# Designing an antibody Fv against a Zn-ribbon protein

The site on this Zn-ribbon protein from Idiomarinaceae poses a mixed chemical problem. A charged arginine, polar histidines and exposed backbone lie beside nonpolar side chains, and a binder must cover this surface while compensating polar groups for the water they lose.

Target sequence: MNTEKLHDAAVRCPHCGHNIHLAIDASQGAQDYQDECPACGSDVHLAIEVDELHDKIIVKIDPDE

Starting Fv: VH: EVQLQQSGPELVKPGASVKVSCKASGYDFNNNLIYWVKQSHGKSLEWIGYIIMLHFPVSYNQKFKGKATLTVDKSSSTAFMHLNSLTSEDSAVYYCARENLFLPNKNSYWGQGTSVTVSS VL: DIVLTQSPASLAVSLGQRATISCKASQSLKQNGGDDLNWYQQKPGQPPKLLIYAANKLSSAIPARFSGSGSGTDFTLNIHPVQEEDAATYYCQQDLGLQWTFGGGTKLEIK

Structure prediction before any mutation:
């Protein structure tokens, strides 16, 4: 994974399934995404992890949700 | 390896109902979206709807509202599609498919298809 | 409903050459940060298989000879070099919003 470049990702809103497009800056390490889903209006809380050793971006539901 | 196993072929009469199952194996069911697709012989694919495993919200193609009902039995990791009031226009192969909600590198996994034939 | 129009309806391509398949949407598929257009391959007697998502991103285990391009309403699937196993029908599909649709399909034959 090139950590100097934004990584475009699309994940699903866990409440309605609408695509949520994320621009992930891998140089920022662990990140949170929190916003309202544009389709259903539900709060979406996602934890984003960057695994530089395995060149991966990992997205999970925030455990506080 | 992820597998979706669908129930076997159905031959039914007009006006009847059918329930197609889609059993998941080899993975955690919870962070997935299960969607259903119709393919009439020699024709394109039509999306029917999807169900999200987290809290079971459903989105339907408006053309299939009232025709199809999507449900899940979480304990058996099985999704179901119920089709009511069948006509010959409902004859098709029906597929279930799944995608992970949160994987940014999208992939999808498909069942083998279930043939439904409506005949008099 | 968003209508997806594929062209050509069928094509025949020599082994090793380039296949180019078009998908045009009746309205823009551009969302903030990307385009919600996917490509599927379907061989006779098999379920569809995801090749490309978000217009230009390869799905897992898909060979790099498949590529997607385009934005807004005009999208293209390219296969180069074409191999024997690529004989199939190809569908575009949009998942903008909550009402998904498929294109009519393009059948690829190997000469």
């Amino acid at each position: 994974m090139n950590t100097e470049k934004l990584h475009d990702a699309a994940v699903r809103c866990p409440h309605c399934g609408h695509n949520i497009h994320l621009a992930i800056d891998a140089s920022q390490g662990a990140q949170d995404y929190q916003d309202e889903c544009p389709a259903c209006g539900s709060d979406v809380h996602l934890a984003i992890e960057v695994d530089e050793l395995h060149d991966k971006i990992i997205v999970k539901i925030d455990p506080d949700e | 390896e992820v597998q979706l196993q669908q129930s076997g072929p159905e031959l039914v009469k007009p006006g009847a109902s059918v329930k197609v199952s889609c059993k998941a194996s080899g993975y955690d069911f919870n962070n997935n979206l299960i969607y259903w697709v119709k393919q009439s012989h020699g024709k394109s694919l039509e999306w029917i709807g999807y169900i999200i495993m987290l809290h079971f919200p459903v989105s339907y193609n408006q053309k299939f509202k009232g025709k199809a009902t999507l449900t899940v039995d979480k304990s058996s990791s099985t999704a179901f599609m119920h089709l009511n009031s069948l006509t010959s226009e409902d004859s098709a192969v029906y597929y279930c498919a799944r995608e992970n909600l949160f994987l940014p590198n999208k992939n999808s996994y498909w069942g083998q298809g279930t043939s439904v034939t409506v005949s008099s | 409903d968003i209508v997806l129009t594929q062209s050509p309806a069928s094509l025949a391509v020599s082994l090793g050459q380039r296949a180019t398949i078009s998908c045009k949407a009746s309205q823009s598929l551009k969302q903030n940060g990307g385009d919600d257009l996917n490509w599927y391959q379907q061989k006779p007697g098999q379920p569809p298989k995801l090749l490309i998502y978000a217009a230009n991103k390869l799905s897992s285990a898909i060979p790099a000879r498949f590529s997607g391009s385009g934005s807004g309403t005009d999208f293209t699937l390219n296969i180069h070099p074409v191999q024997e196993e690529d004989a199939a029908t190809y569908y575009c599909q949009q998942d903008l919003g909550l009402q998904w649709t498929f294109g009519g399909g393009t059948k690829l034959e190997i000469k």

All structures and binding outcomes here come from computation, and none has been measured. Numbering is sequential along each chain rather than by an antibody scheme. Each trial is compared with the baseline, the best design so far.

## The rim and the contacts around target Arg12

Trial 1. Heavy-chain Leu54 grazes target Pro14 and Ile61, and light-chain Gly34 grazes target His21. What follows from arginine in place of Leu54 and tyrosine in place of Gly34?

Result: The ranking is about level, and the baseline stays. Arg54 rests against target Ile61, while Tyr34 hydrogen-bonds to target Asp8 and lies against His21. Light-chain Gln31 loses its own His21 contact, which may offset the gains.

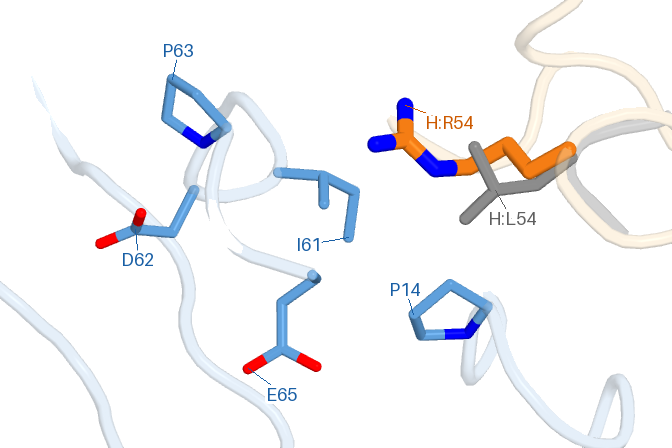
Arginine in place of heavy-chain Leu54, with the old side chain gray, the new one orange and target residues including Pro14 and Ile61 blue. Throughout, dashed lines are the polar contacts of just the one model drawn; the description keeps to bonds found in a majority of the models.

Trial 2. Heavy-chain Glu99 forms a salt bridge with target Arg12, whereas heavy-chain Leu54 and light-chain Asn32 only brush the target. How does the design fare with serine in place of Leu54, isoleucine in place of Glu99 and histidine in place of Asn32?

Result: It ranks far lower and cannot be placed reliably on the target. Removing a negative partner of Arg12 is a plausible cause, though that edit is not isolated.

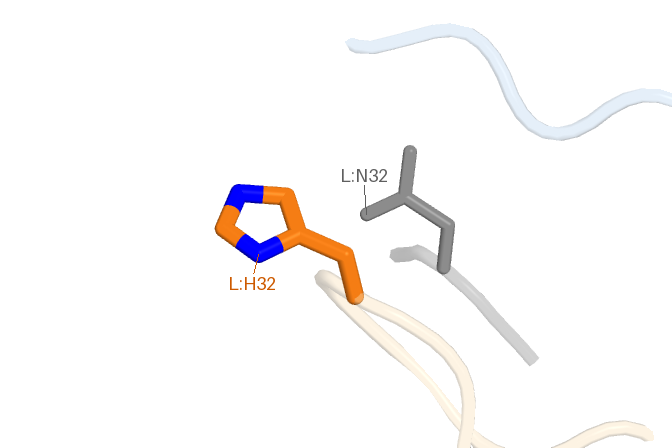
Histidine in place of light-chain Asn32, overlaid on the baseline pose.

Trial 3. Light-chain Leu98 lies against target Cys16 and His18, neighboring Gly97 skims His18, and heavy-chain Leu54 remains peripheral. What comes of isoleucine in place of Leu98, histidine in place of Gly97 and phenylalanine in place of Leu54?

Result: The edits are expected to reduce affinity. No dependable structure emerges, so contacts cannot explain the loss.

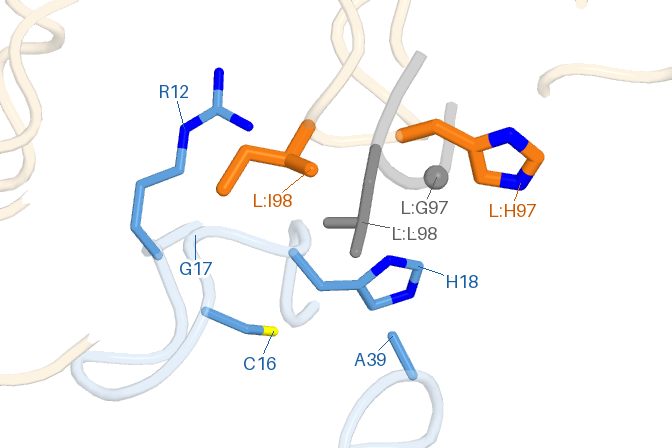
Light-chain isoleucine in place of Leu98 and histidine in place of Gly97, overlaid on the baseline pose near target Cys16 and His18.

Trial 4. Heavy-chain Phe102 covers target Pro14, Leu46, Val59 and Ile61. Light-chain Asp95 pairs with target Arg12 and hydrogen-bonds to Asn19. What happens with lysine in place of Phe102 and glycine in place of Asp95?

Result: The variant ranks far lower, and its placement is uncertain. A charge beside a nonpolar patch and a missing salt bridge could each be costly.

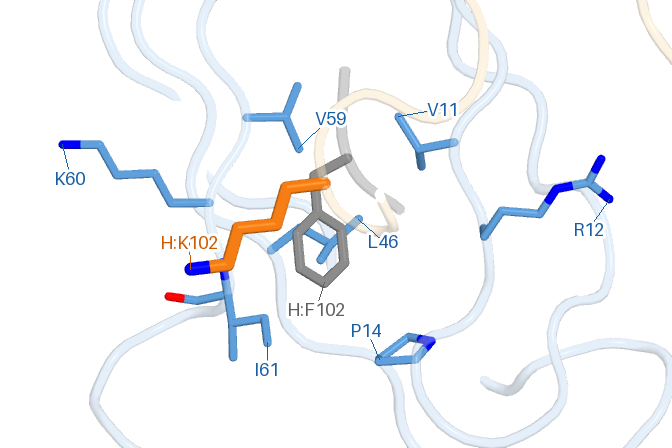
Lysine in place of heavy-chain Phe102, overlaid on the baseline pose near target Leu46, Val59 and Ile61.

## The target's Cys16 to His21 stretch

Trial 5. Heavy-chain Tyr50 hydrogen-bonds to the target's Cys16 backbone and rests on Cys16 and Gly17. Light-chain Gln31 contacts target His21, which neighboring Asn32 just reaches. What is the effect of arginine in place of both Tyr50 and Gln31, with serine in place of Asn32?

Result: This design ranks higher and becomes the baseline. Arg50 keeps the Cys16 bond, Arg31 adds one to the target's Asn19 backbone, and the Ser32 backbone bonds to His21. The backbone of light-chain Leu96 also bonds to target His18. Better hydrogen bonding along this polar strand probably helps.

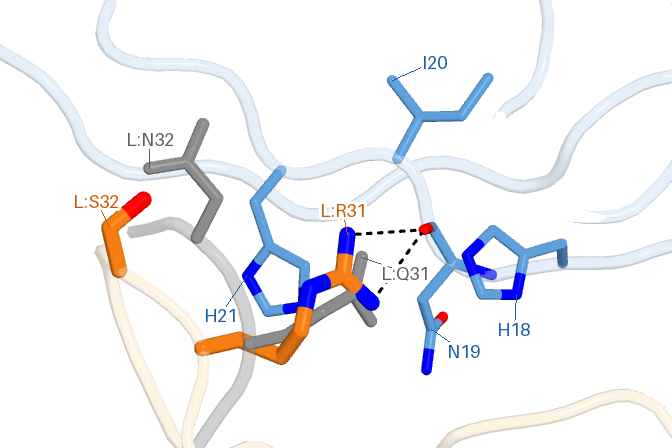
Light-chain arginine in place of Gln31 and serine in place of Asn32, beside target Asn19 and His21.

Trial 6. Heavy-chain Ile52 touches target Pro14 and Cys16, and heavy-chain Phe102 covers target Leu46, Val59 and Ile61. Light-chain Asp36 hydrogen-bonds to target Asn19 and His21. What follows from asparagine in place of Ile52, leucine in place of Phe102 and tryptophan in place of Asp36?

Result: The set is expected to reduce affinity greatly, and it yields no trustworthy pose. Asparagine may suit the nonpolar contact poorly, and bulky tryptophan is unlikely to reproduce aspartate's hydrogen bonds.

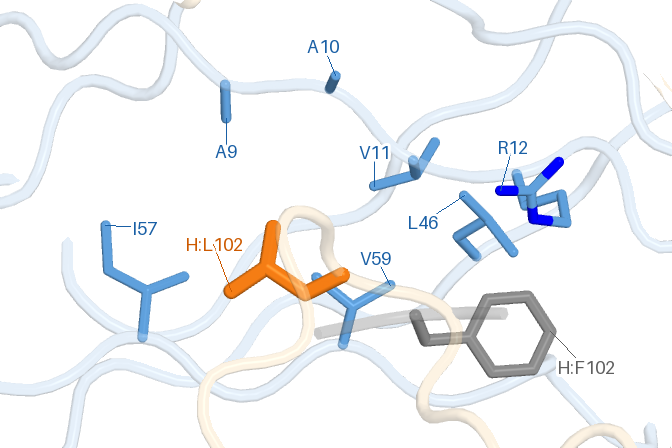
Leucine in place of heavy-chain Phe102, near target Val11, Leu46 and Val59.

## CDR-H3 and the nonpolar patch

Trial 7. Heavy-chain Leu101 lies against target Arg12 and bonds to it backbone to backbone. Heavy-chain Arg50 bonds to target Cys16, and light-chain Gly33 skims target Asp8 and His21. What comes of proline in place of Leu101, threonine in place of Arg50 and lysine in place of Gly33?

Result: The design ranks far lower, with no reliable placement. Proline lacks an amide hydrogen and restricts the backbone, so it may disrupt the Arg12 pairing. Threonine may also be too short to reach Cys16.

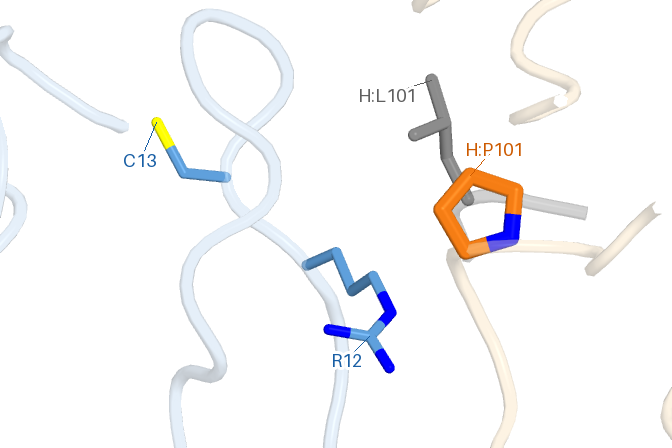
Proline in place of heavy-chain Leu101, beside target Arg12 and Cys13.

Trial 8. Heavy-chain Leu101 holds target Arg12, light-chain Leu98 meets target Cys16, His18 and Ala39, and light-chain Ser59 makes no lasting contact. How does the design fare with isoleucine in place of Leu101, threonine in place of Leu98 and alanine in place of Ser59?

Result: It ranks far lower. Ile101 keeps the Arg12 contacts and reaches target Ile61, but Thr98 only grazes Ala39, and light-chain Leu96 loses its His18 bond. The thinner CDR-L3 contact is a likely contributor.

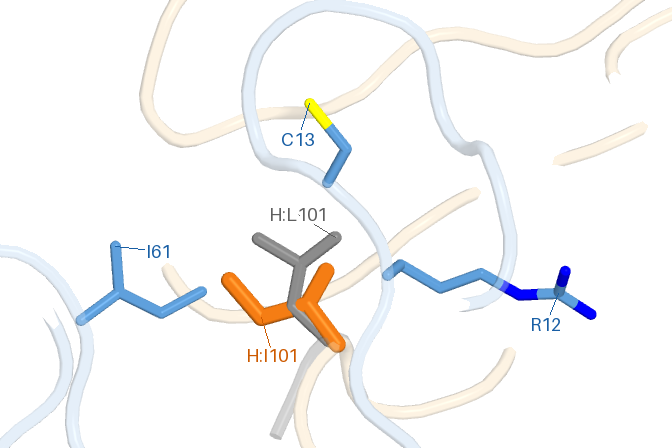
Isoleucine in place of heavy-chain Leu101, near target Arg12 and Ile61.

Trial 9. Heavy-chain Glu99 pairs with target Arg12, and heavy-chain Phe102 covers the nonpolar patch. What happens with asparagine in place of Glu99 and valine in place of Phe102?

Result: The pair is expected to reduce affinity sharply, and the pose is unresolved. As in trial 2, losing the negative charge may be responsible, although valine could contribute.

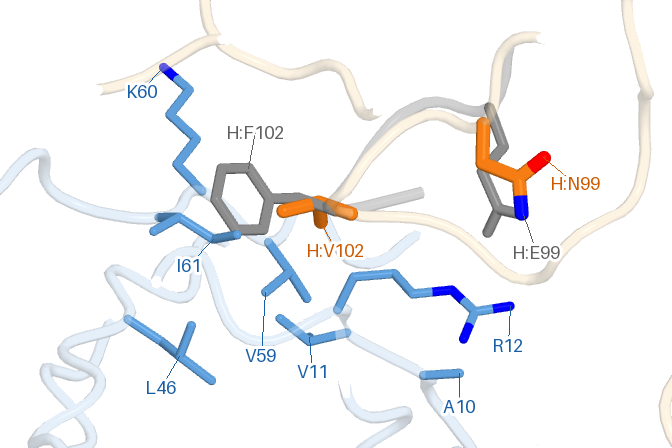
Heavy-chain valine in place of Phe102 and asparagine in place of Glu99, near target Arg12, Val59 and Ile61.

Trial 10. Heavy-chain Phe102 sits on target Leu46, Val59 and Ile61, while heavy-chain Leu103 brushes target Ala10. What does threonine in place of each do?

Result: The variant ranks higher and is the new baseline. Thr102 retains Val59 and Ile61, and Thr103 makes no lasting contact. Heavy-chain Leu101 gains Ile61, heavy-chain Pro104 gains target Ala10 and Val11, and heavy-chain Lys106 no longer sits near the like charge of target Arg12. The loop may settle better despite some lost contacts. Smaller size alone is a doubtful explanation, since leucine and valine at 102 appear in losing combinations.

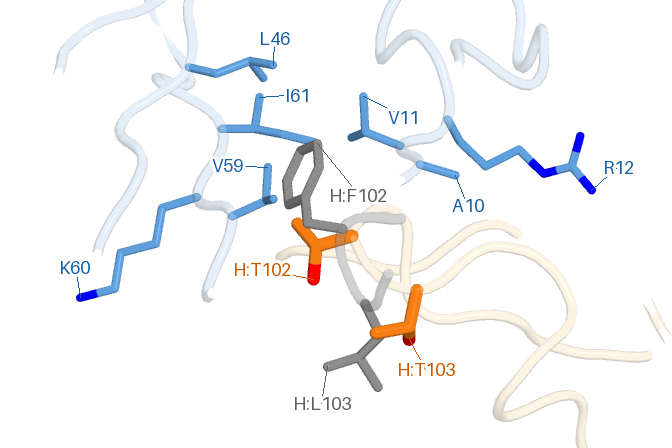
Threonine in place of heavy-chain Phe102 and Leu103, near target Ala10, Val59 and Ile61.

Trial 11. Heavy-chain Pro104 nestles against target Ala10, Val11, Arg12 and Asn19, while heavy-chain Ser59 just reaches target Cys16. What follows from glycine in place of Pro104 and lysine in place of Ser59?

Result: This design ranks far lower and has no dependable pose. Glycine removes both the ring's surface and its rigidity, which may loosen the loop. The lysine's share is unknown.

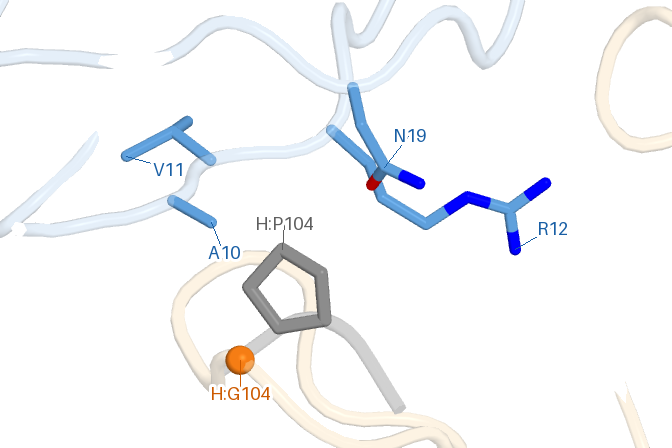
Glycine in place of heavy-chain Pro104, beside target Ala10, Val11, Arg12 and Asn19.

## The light-chain loops and CDR-H2

Trial 12. Light-chain Gly33 skims target Asp8 and His21, light-chain Leu96 skims target His18, and light-chain Leu98 covers target Cys16, His18 and Ala39. What comes of alanine in place of Gly33, proline in place of Leu96 and glycine in place of Leu98?

Result: Together they are expected to reduce affinity greatly. Ala33 and Pro96 make no lasting contact, Gly98 only grazes the target, and light-chain Arg31 and Ser32 lose their hydrogen bonds. New heavy-chain contacts apparently cannot make up for the loosened light chain.

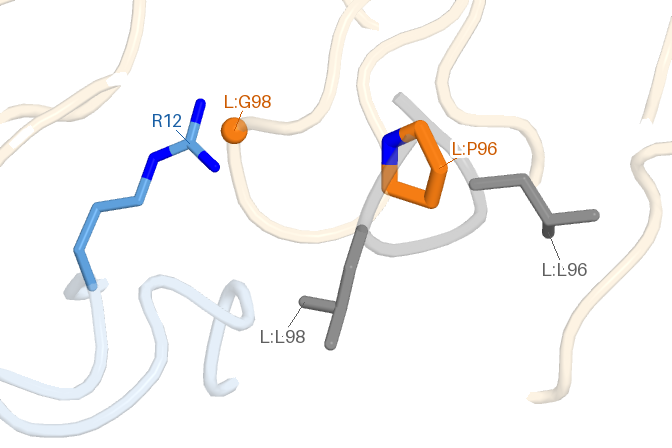
Light-chain glycine in place of Leu98 and proline in place of Leu96, near target Arg12, with the old binder overlaid on the new pose.

Trial 13. Heavy-chain Ile52 meets target Pro14 and Cys16, and heavy-chain Leu101 meets target Arg12 and Ile61. What does valine in place of each do?

Result: The design ranks lower. Val101 keeps the same partners, but Val52 loses Cys16. Shorter side chains may fill the space less well, even though heavy-chain Ser59 gains a bond to the Cys16 backbone.

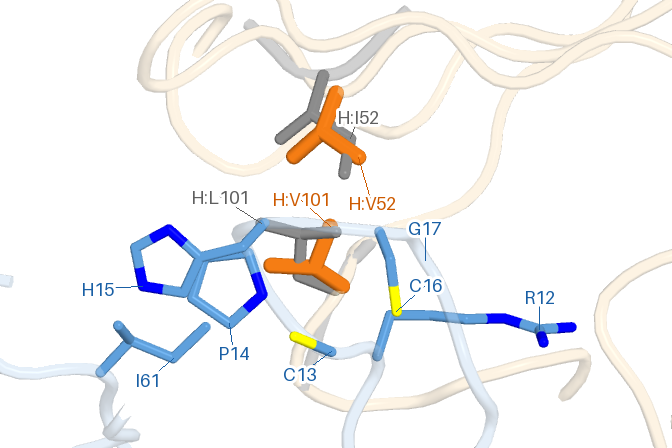
Valine in place of heavy-chain Leu101 and Ile52, near target Arg12, Pro14 and Cys16.

Trial 14. Heavy-chain Leu33 rests on target Arg12, light-chain Asp95 forms a salt bridge with it, and light-chain Asp36 bonds to target Asn19 and His21. What happens with lysine in place of Leu33, serine in place of Asp95 and phenylalanine in place of Asp36?

Result: The variant ranks far lower, and its placement is unreliable. Arg12 probably faces repulsion while losing an acidic partner, and phenylalanine cannot supply aspartate's hydrogen bonds.

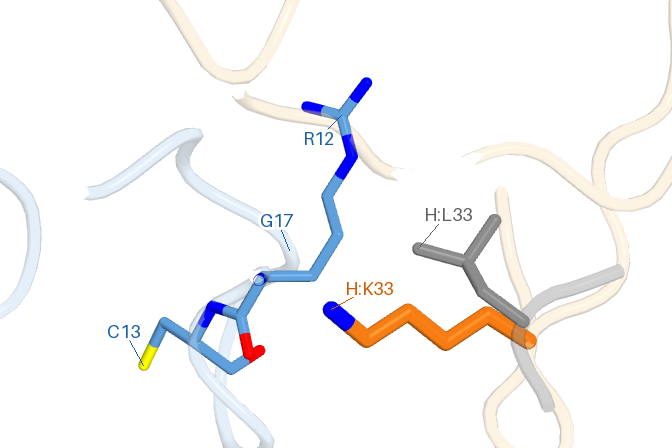
Lysine in place of heavy-chain Leu33, overlaid on the baseline pose near target Arg12, Cys13 and Gly17.

Trial 15. Heavy-chain Leu54 lightly touches target Pro14, Ile61 and Pro63. Light-chain Gly33 skims target Asp8 and His21, and light-chain Leu96 skims target His18. What follows from arginine in place of Leu54, asparagine in place of Gly33 and phenylalanine in place of Leu96?

Result: The edits are expected to enhance affinity and are carried forward. Arg54 hydrogen-bonds to the target backbone at Ile61, Asp62 and Pro63. Asn33 bonds to target Asp8, His21 and the Leu22 backbone, while Phe96 remains marginal. Light-chain Arg31 gains a His18 bond as Ser32 loses its His21 bond. The new polar contacts probably help, but Arg54 cannot take sole credit, as it also appears in the level outcome of trial 1.

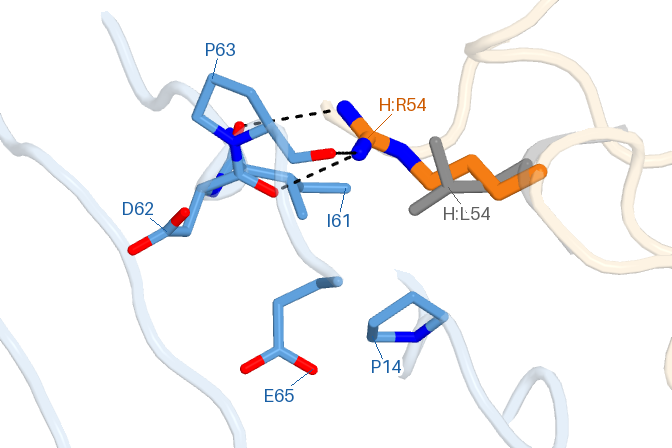
Arginine in place of heavy-chain Leu54, beside target Ile61, Asp62 and Pro63.

Trial 16. Heavy-chain Pro57 rests on target His15, heavy-chain Leu101 meets target Arg12 and Ile61, and light-chain Gly34 has no lasting contact. How does the design fare with phenylalanine in place of Pro57, isoleucine in place of Leu101 and tyrosine in place of Gly34?

Result: It ranks lower. Phe57 adds target Cys16, Ile101 adds target Pro14, and Tyr34 engages target Asp8 and His21. However, heavy-chain Pro104 trades target Ala10, Val11 and Arg12 for Ala9 and Ile57, a shift that may outweigh the additions.

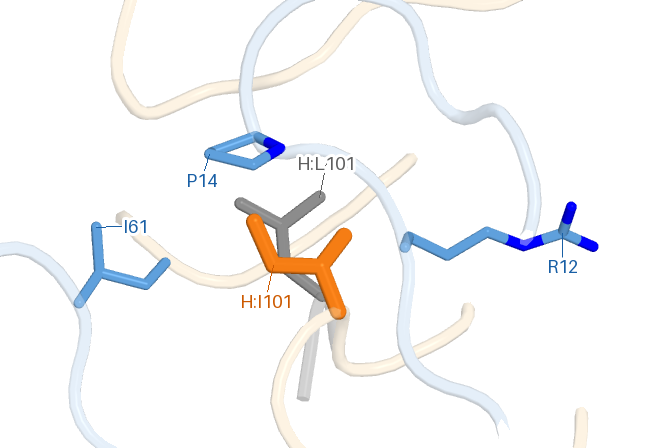
Isoleucine in place of heavy-chain Leu101, near target Arg12, Pro14 and Ile61.

## The whole interface

The best design is that of trial 15, which also carries the edits of trials 5 and 10. It ranks far higher than the start, and its interface is predicted with moderate confidence.

Final Fv: VH: EVQLQQSGPELVKPGASVKVSCKASGYDFNNNLIYWVKQSHGKSLEWIGRIIMRHFPVSYNQKFKGKATLTVDKSSSTAFMHLNSLTSEDSAVYYCARENLTTPNKNSYWGQGTSVTVSS VL: DIVLTQSPASLAVSLGQRATISCKASQSLKRSNGDDLNWYQQKPGQPPKLLIYAANKLSSAIPARFSGSGSGTDFTLNIHPVQEEDAATYYCQQDFGLQWTFGGGTKLEIK

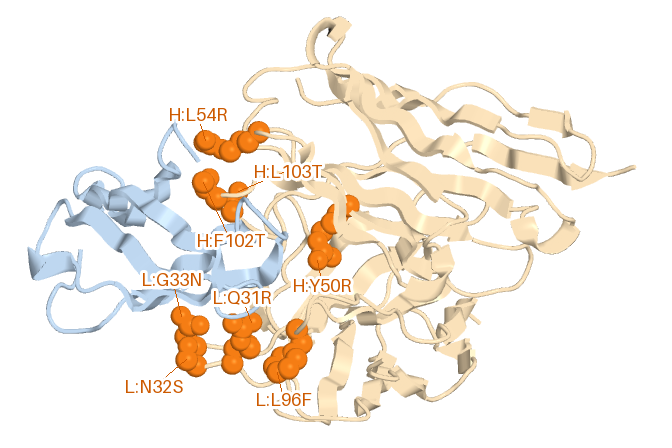
The final complex, with the target pale blue, the binder pale orange and side chains that differ from the start as orange spheres.

Because every trial combines edits, preferences at single positions remain inferences. The predictions favor surrounding target Arg12 with acids, heavy-chain Glu99 and light-chain Asp95, and with nonpolar support from heavy-chain Leu33 and Leu101 and light-chain Trp100. In CDR-H3 they favor threonines at 102 and 103 followed by rigid Pro104. Around target Cys16, they favor the aliphatic bulk of heavy-chain Ile52 and light-chain Leu98.

Elsewhere the predictions favor hydrogen bonding: heavy-chain Arg50 and Arg54 to the target's backbone, and light-chain Arg31, Asn33 and Asp36 to its polar strand. They argue against removing the acids, adding positive charge beside target Arg12, putting glycine at packing positions, or using proline or a beta-branched residue in place of heavy-chain Leu101. Added contacts appear most useful when the central ones stay in place.